# Reading a nanobody's interface with a Nitrospina carrier domain

The surface this nanobody covers is built from short helices and the loops between them, with hydrophobic side chains in the middle and acidic and polar ones around the edge. It belongs to a carrier domain-containing protein from Nitrospina sp. All structures and binding outcomes here come from a model, and none has been measured.

Target sequence: MSNVEIDREKIVSELIHFFQTEFPNPGIELTRTSDLPSLFLIDSLRVLTTVIHLEQQFGISLVESDINADIFQNIESLTNFVLTKLSTT

Starting nanobody: QVQLVESGGGLVQPGGSLRLSCAASGSIFNVLGRGWYRQAPGKQRELVAHISSSGTLYYADSVKGRFTISRDNAKNTVYLQMNSLKPEDTAVYYCNEVRINSGSSPSFLGLFEDSWGQGTQVTVSS

Residues are numbered sequentially along each chain, without an antibody numbering scheme. Every mutation is in the binder, mostly within its three binding loops, CDR1, CDR2 and CDR3. Each design is made from, and compared with, the working design, which is the best one so far.

## Around the target's Pro37 and Ser38

Problem: What does Tyr58His do in CDR2?

Solution: Predicted binding is essentially unchanged, and Tyr58 stays. Either ring only grazes the target's Ser38, so there is probably little to gain or lose from this exchange.

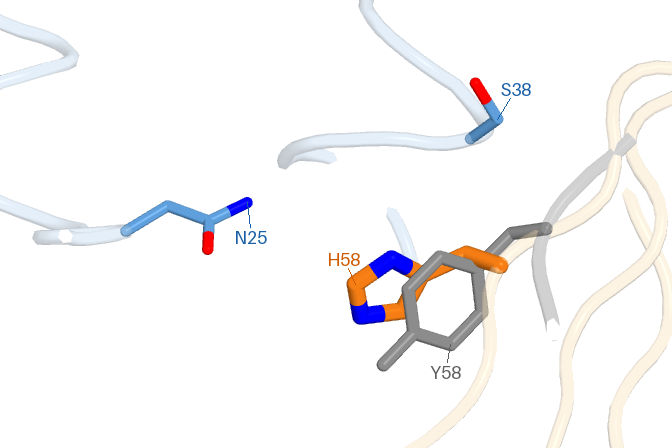
Tyr58His near target Asn25 and Ser38, with the old side chain gray, the new one orange and target residues blue. Dashes in these pictures mark polar contacts in a single prediction; the text goes by what most predictions agree on, which may be fewer bonds.

Problem: How does Leu32Ile fare in CDR1?

Solution: The modelled interface improves, and this becomes the working design. Isoleucine keeps leucine's contacts with target Val47, Ala69 and Phe72 and adds Pro37. Branching closer to the backbone may suit this hydrophobic hollow. Elsewhere, binder Ser54 gains a hydrogen bond to target Gln73, while binder Ile100 loses touch with target Phe72.

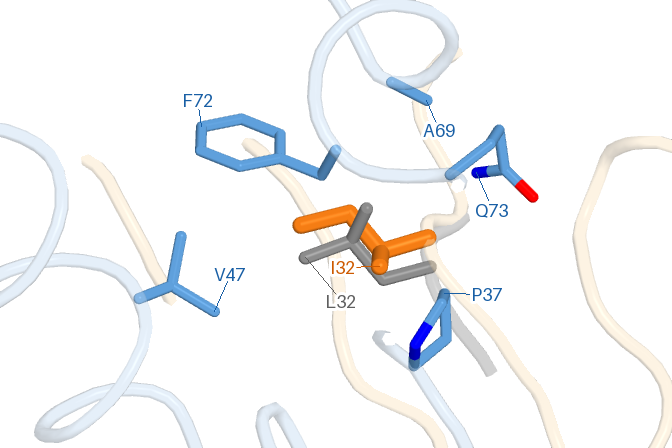
Leu32Ile with target Pro37, Val47, Ala69, Phe72 and Gln73.

## CDR3 and the neighbouring loops

Problem: What follows from Leu111Ser in CDR3?

Solution: The design is far less likely to bind, by the model, which finds no reliable pose. Leucine rests against target Glu64 and Ile67. Serine is small and polar, and probably leaves that surface uncovered. Leu111 stays.

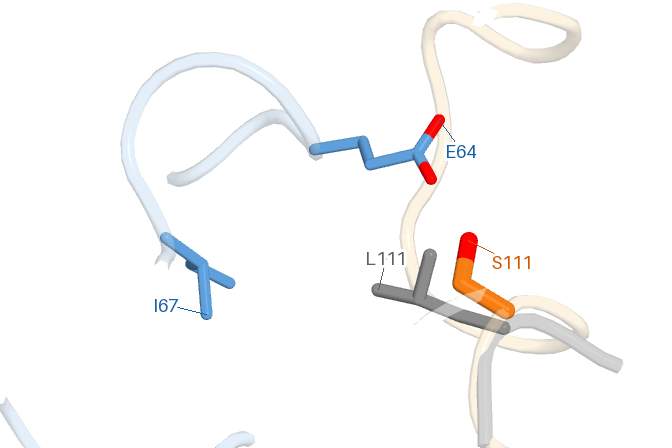
Leu111Ser with target Glu64 and Ile67.

Problem: What happens when His50Asp, Tyr58Phe and Ser105Ile come together?

Solution: Predicted binding is greatly reduced, with no dependable placement, and the set is dropped. In the working design, His50 touches target Pro37 and Ser38, Tyr58 touches Ser38 and Leu39, and binder Ser105 hydrogen-bonds through its backbone to target Glu64. A new aspartate facing an acidic target could be unwelcome, but the three effects cannot be separated.

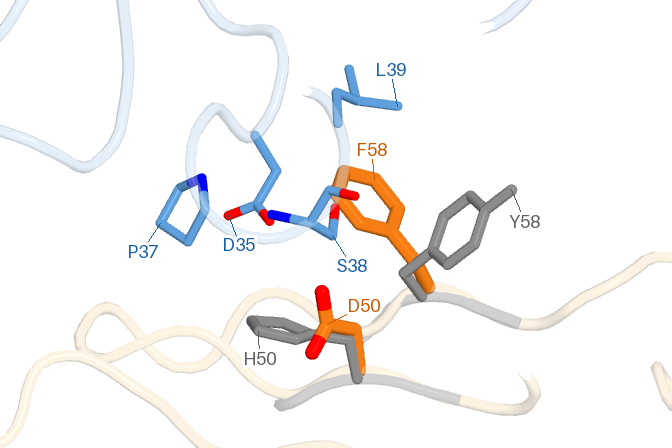
Tyr58Phe and His50Asp, overlaid on the earlier pose, with target Asp35, Pro37, Ser38 and Leu39.

Problem: How do Ile32Tyr, His50Met and Phe112Met fare as a group?

Solution: The modelled interface deteriorates sharply, leaving the pose uncertain, and none is kept. Phe112 of CDR3 normally sits among target Ser44, Val47, Leu48, Val51, Ile67 and Phe72. Flexible methionine may fill that site poorly, though tyrosine could equally crowd Ile32's hollow, and the histidine beside target Pro37 is gone too.

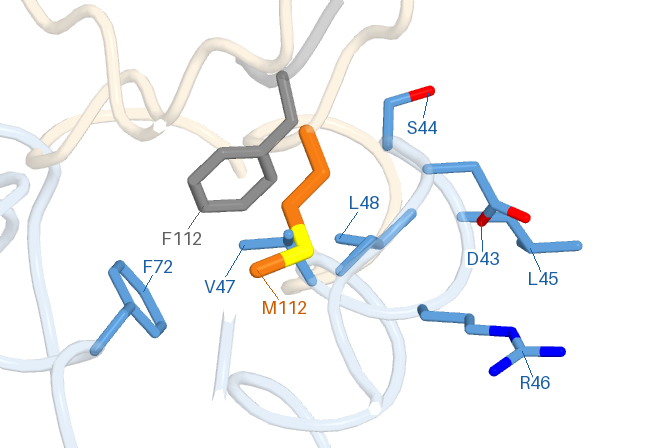
Phe112Met, overlaid on the earlier pose, with target Ser44, Val47, Leu48 and Phe72.

## Polar contacts at the target's Asp43, Ser44 and Asp35

Problem: What comes of Val98Met, Glu113Pro and Asp114Tyr in CDR3?

Solution: This is expected to be a much weaker binder, with no trustworthy pose, so it is discarded. Val98 touches target Asp43 and Glu113 brushes Ser44, while binder Asp114 touches both and hydrogen-bonds to Ser44's side chain and backbone. Tyrosine probably cannot reproduce those bonds, and proline may also distort the loop.

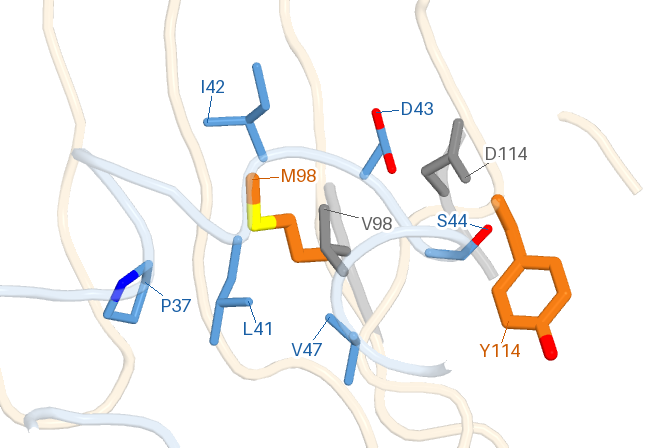
Val98Met and Asp114Tyr, overlaid on the earlier pose, with target Ile42, Asp43, Ser44 and Val47.

Problem: What does Asp114Leu do alone?

Solution: It is expected to reduce affinity severely, and the model cannot settle on a pose. Leucine is roughly aspartate's size and shape, but its side chain cannot accept hydrogen bonds. That points to the bonds with target Ser44 as the reason aspartate suits this spot, even beside the acidic target Asp43. Asp114 stays.

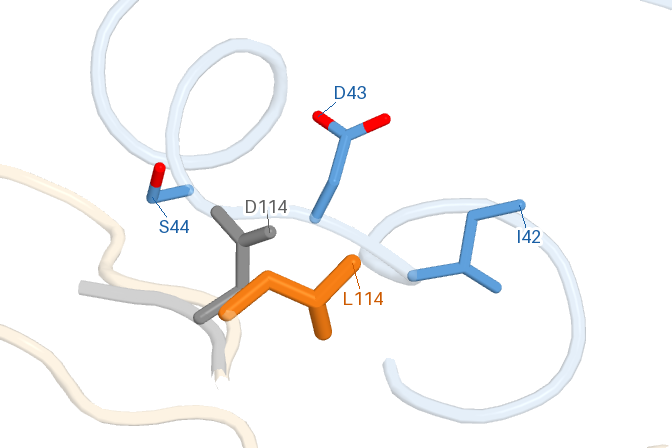
Asp114Leu, overlaid on the earlier pose, with target Ile42, Asp43 and Ser44.

Problem: What is the effect of Ser52Gln in CDR2?

Solution: Predicted binding is much reduced, and no convincing pose emerges. Ser52 lies against target Pro37, and in the starting design it also hydrogen-bonds to target Asp35. Glutamine is polar too but considerably longer, which suggests a shortage of room. Serine is retained.

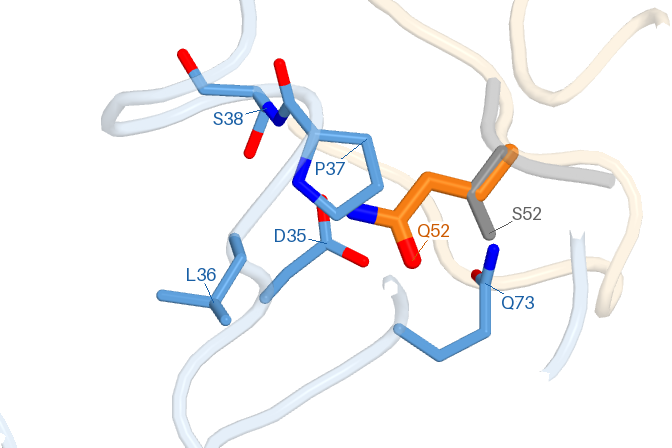
Ser52Gln, overlaid on the earlier pose, with target Asp35, Pro37, Ser38 and Gln73.

## The loop beside the target's Glu64

Problem: How does Ser105Gly affect the design?

Solution: The nanobody is more likely to bind, by the model, and Gly105 joins the working design. The contacts do not explain this: serine's backbone hydrogen-bonds to target Glu64, whereas glycine makes no consistent contact here. Glycine's greater backbone freedom may let CDR3 turn more comfortably.

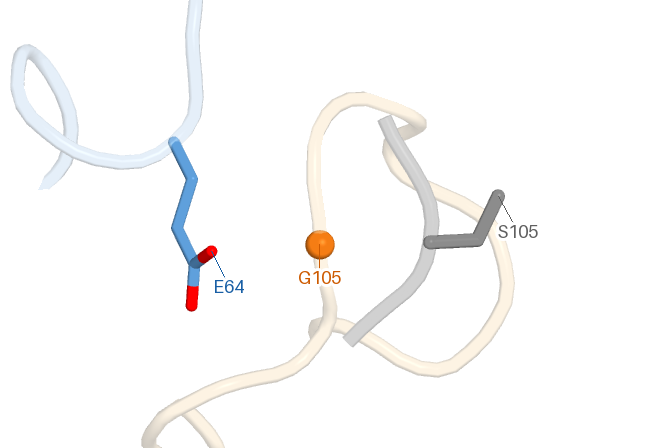
Ser105Gly with target Glu64.

Problem: What do His50Gly, Gly103Lys and Glu113Asp do together?

Solution: The modelled interface deteriorates badly, with no reliable pose, and all three are left behind. Removing His50's ring takes away the side chain that meets target Pro37 and Ser38. Binder Gly103 bonds to target Glu64 through its backbone, in a conformation lysine might resist despite its complementary charge. Glu113 only skims target Ser44. No single cause is isolated.

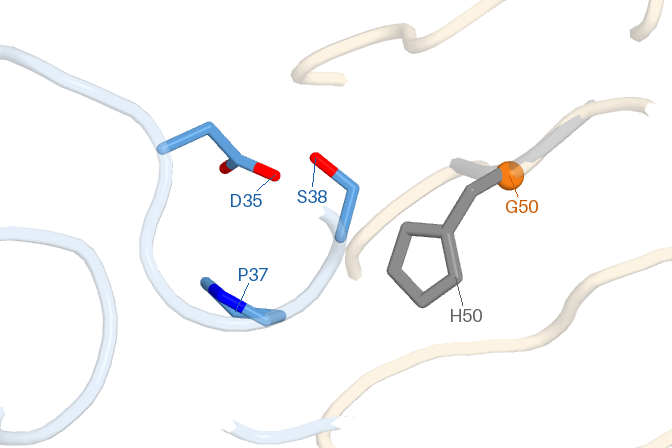
His50Gly, overlaid on the earlier pose, with target Asp35, Pro37 and Ser38.

## The hydrophobic patch around the target's Val47 and Phe72

Problem: What is the result of Tyr58Trp with Phe112Leu?

Solution: The pair is expected to reduce affinity greatly and is not kept. The pose is too uncertain to read new contacts. Leucine is hydrophobic but smaller than Phe112, so it may not span the site from target Leu48 to Phe72. Tryptophan also adds bulk beside target Ser38 and Leu39, and either change could be responsible.

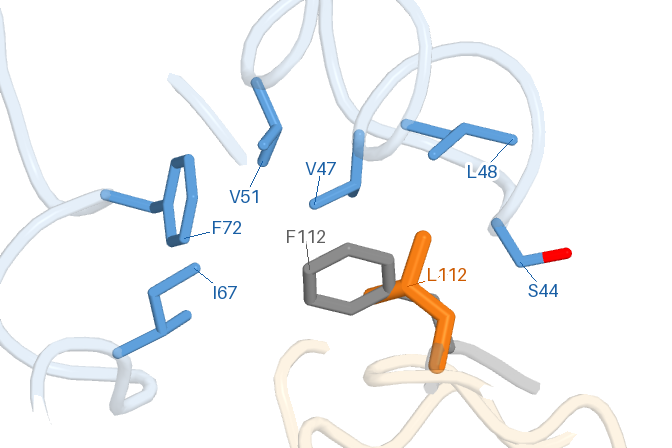
Phe112Leu with target Ser44, Val47, Leu48, Val51, Ile67 and Phe72.

Problem: What happens with Ile32Lys?

Solution: The design is expected to be a far weaker binder, and it has no dependable pose. Ile32's target partners, Pro37, Val47, Ala69 and Phe72, are all nonpolar. Lysine would probably bury a charge with nothing to pair with, so isoleucine stays.

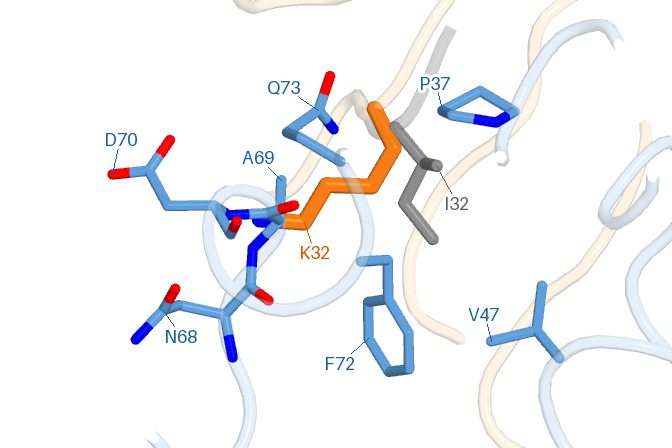
Ile32Lys, overlaid on the earlier pose, with target Pro37, Val47, Ala69 and Phe72.

Problem: How do Ile32Phe, Ser102Thr and Leu111Asp fare?

Solution: Predicted binding is heavily reduced, the placement is unresolved, and the working design stands. Phenylalanine may be too large for Ile32's hollow. Aspartate replaces the leucine beside target Glu64 and Ile67, plausibly bringing charge repulsion along with lost hydrophobic contact. Ser102 scarcely reaches target Glu64, making it a less obvious suspect, though not a cleared one.

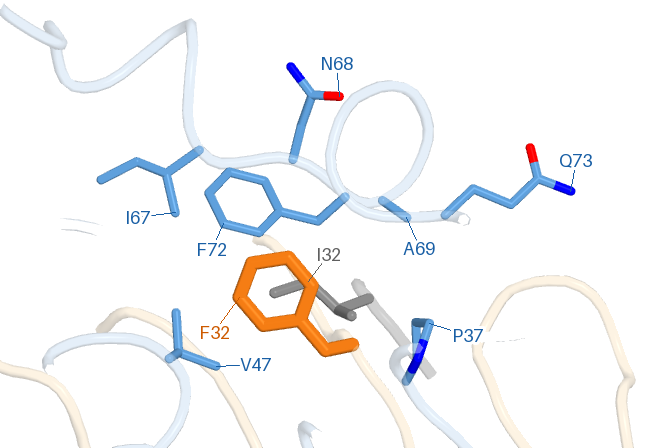
Ile32Phe with target Pro37, Val47, Ala69 and Phe72.

Problem: What about Asn101Glu combined with Phe112Leu?

Solution: By the model, this design is much less likely to bind, and its pose is again uncertain. Both mutations are dropped. Two poor designs now share Phe112Leu, strengthening the suspicion that the central site needs the ring. It is not proof, since Asn101 lightly touches target Glu64 and a glutamate there could be repelled.

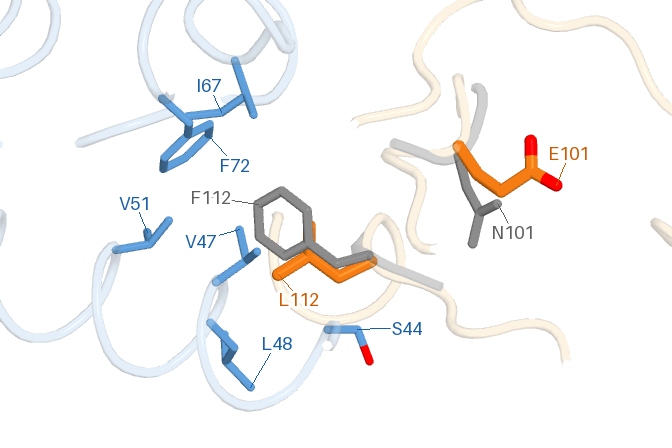
Phe112Leu and Asn101Glu with target Val47, Leu48, Val51, Ile67 and Phe72.

## The rim and the CDR3 face

Problem: What do Tyr58Arg and Glu113Ala do as a pair?

Solution: Predicted binding is improved, and both enter the working design. Arginine keeps tyrosine's contacts with target Ser38 and Leu39, and alanine, like glutamate, only brushes target Ser44. Binder Ser54 picks up a hydrogen bond to target Asp35. Both mutations make the binder more positive, which may suit this acidic surface, but neither can be credited alone.

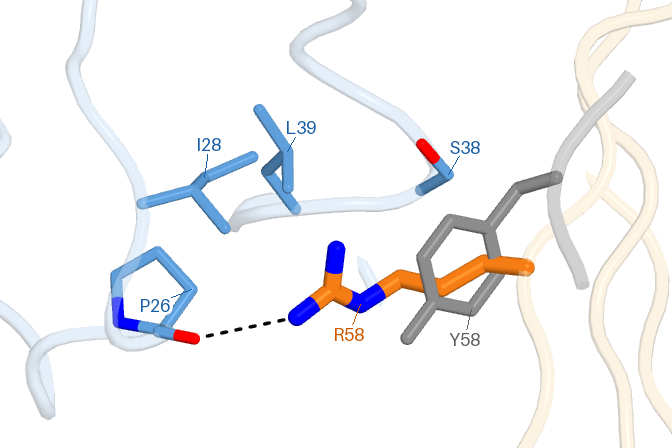
Tyr58Arg with target Pro26, Ile28, Ser38 and Leu39.

Problem: What comes of Ser53Arg, Val98Leu and Leu111Trp?

Solution: Together they are expected to enhance affinity, and all are carried forward. Where Ser53 had no lasting contact, arginine meets target Ala69 and forms a salt bridge with Asp70. Leu98 reaches beyond target Asp43 to Ser44 and Val47. Trp111 adds target Leu62 and Val63 to Glu64 and Ile67.

Binder Phe108 also gains contact with target Leu48 and Ile52, while binder Ile32, His50 and Arg58 lose target Phe72, Pro37 and Leu39, respectively. Charge pairing and broader hydrophobic coverage plausibly outweigh those losses, though each mutation's share is unknown.

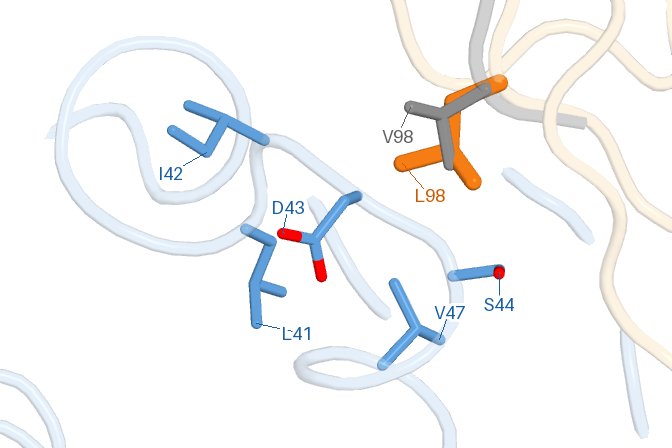
Val98Leu with target Leu41, Ile42, Asp43, Ser44 and Val47.

Problem: What follows from Ile100Leu, Phe112Ser and Asp114Tyr?

Solution: The modelled interface deteriorates steeply, with no credible pose, and the set is discarded. Serine removes the central ring, and tyrosine replaces the aspartate bonded to target Ser44. Either could suffice, masking any effect of reshaping Ile100 against target Ile67, Asn68 and Ala69.

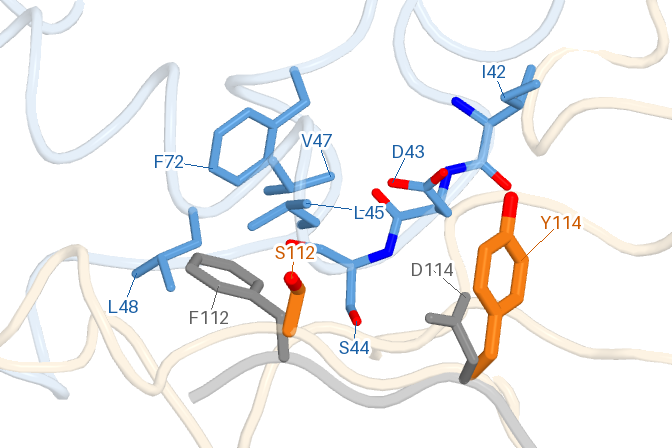
Phe112Ser and Asp114Tyr, overlaid on the earlier pose, with target Asp43, Ser44, Val47, Leu48 and Phe72.

Problem: How do Leu98Ile, Ser102Trp and Gly105Glu fare?

Solution: The result is expected to be a much weaker binder and is not kept. Ile98 trades target Val47 for Ile42, and Trp102 only grazes target Glu64, Ile67 and Asn68. In the working design, Gly105 now has a backbone hydrogen bond to target Glu64; glutamate loses it and may be repelled. Binder Ile32 and His50 regain target Phe72 and Pro37, so these mixed contacts only partly explain the drop.

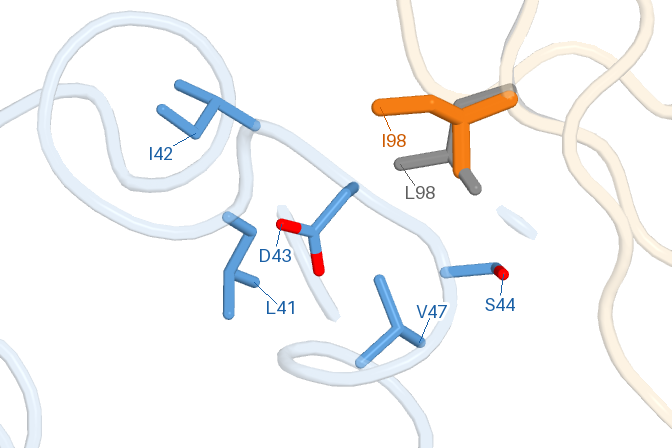
Leu98Ile with target Leu41, Ile42, Asp43, Ser44 and Val47.

## What this target wants from a binder

The best design carries Leu32Ile, Ser53Arg, Tyr58Arg, Val98Leu, Ser105Gly, Leu111Trp and Glu113Ala. Its predicted binding is greatly improved over the start, and the model is confident of its interface.

Final nanobody: QVQLVESGGGLVQPGGSLRLSCAASGSIFNVIGRGWYRQAPGKQRELVAHISRSGTLRYADSVKGRFTISRDNAKNTVYLQMNSLKPEDTAVYYCNELRINSGSGPSFLGWFADSWGQGTQVTVSS

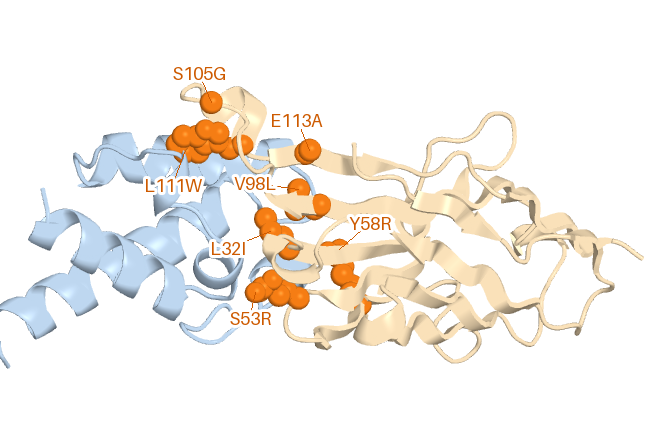
The whole final complex, with the target pale blue, the binder pale orange and side chains that differ from the start as orange spheres.

The predictions favor a well-filled hydrophobic centre. Binder Phe112 sits among target Val47, Leu48, Val51, Ile67 and Phe72, flanked by Leu98, Ile100 and Phe108. Every design replacing it fares badly, though always alongside other mutations. Binder position 32 suits a branched aliphatic side chain against target Pro37 and Val47, and position 111 suits a large hydrophobic one beside target Ile67.

At the edge, they favor binder Asp114 for its hydrogen bonds to target Ser44, a small Ser52 beside target Asp35 and Pro37, and glycine at 105, in a stretch whose backbone bonds to target Glu64. Binder arginines at 53, paired with target Asp70, and 58, bonded to target Ser38's backbone, fit well but arrive only in combinations.

The clearest things to avoid are lysine at binder position 32, serine at 111, leucine at 114 and glutamine at 52, each of which sharply reduces predicted binding alone. On weaker evidence, the predictions also discourage aromatic rings at 32, replacing His50, and adding acidic side chains near the target's Glu64.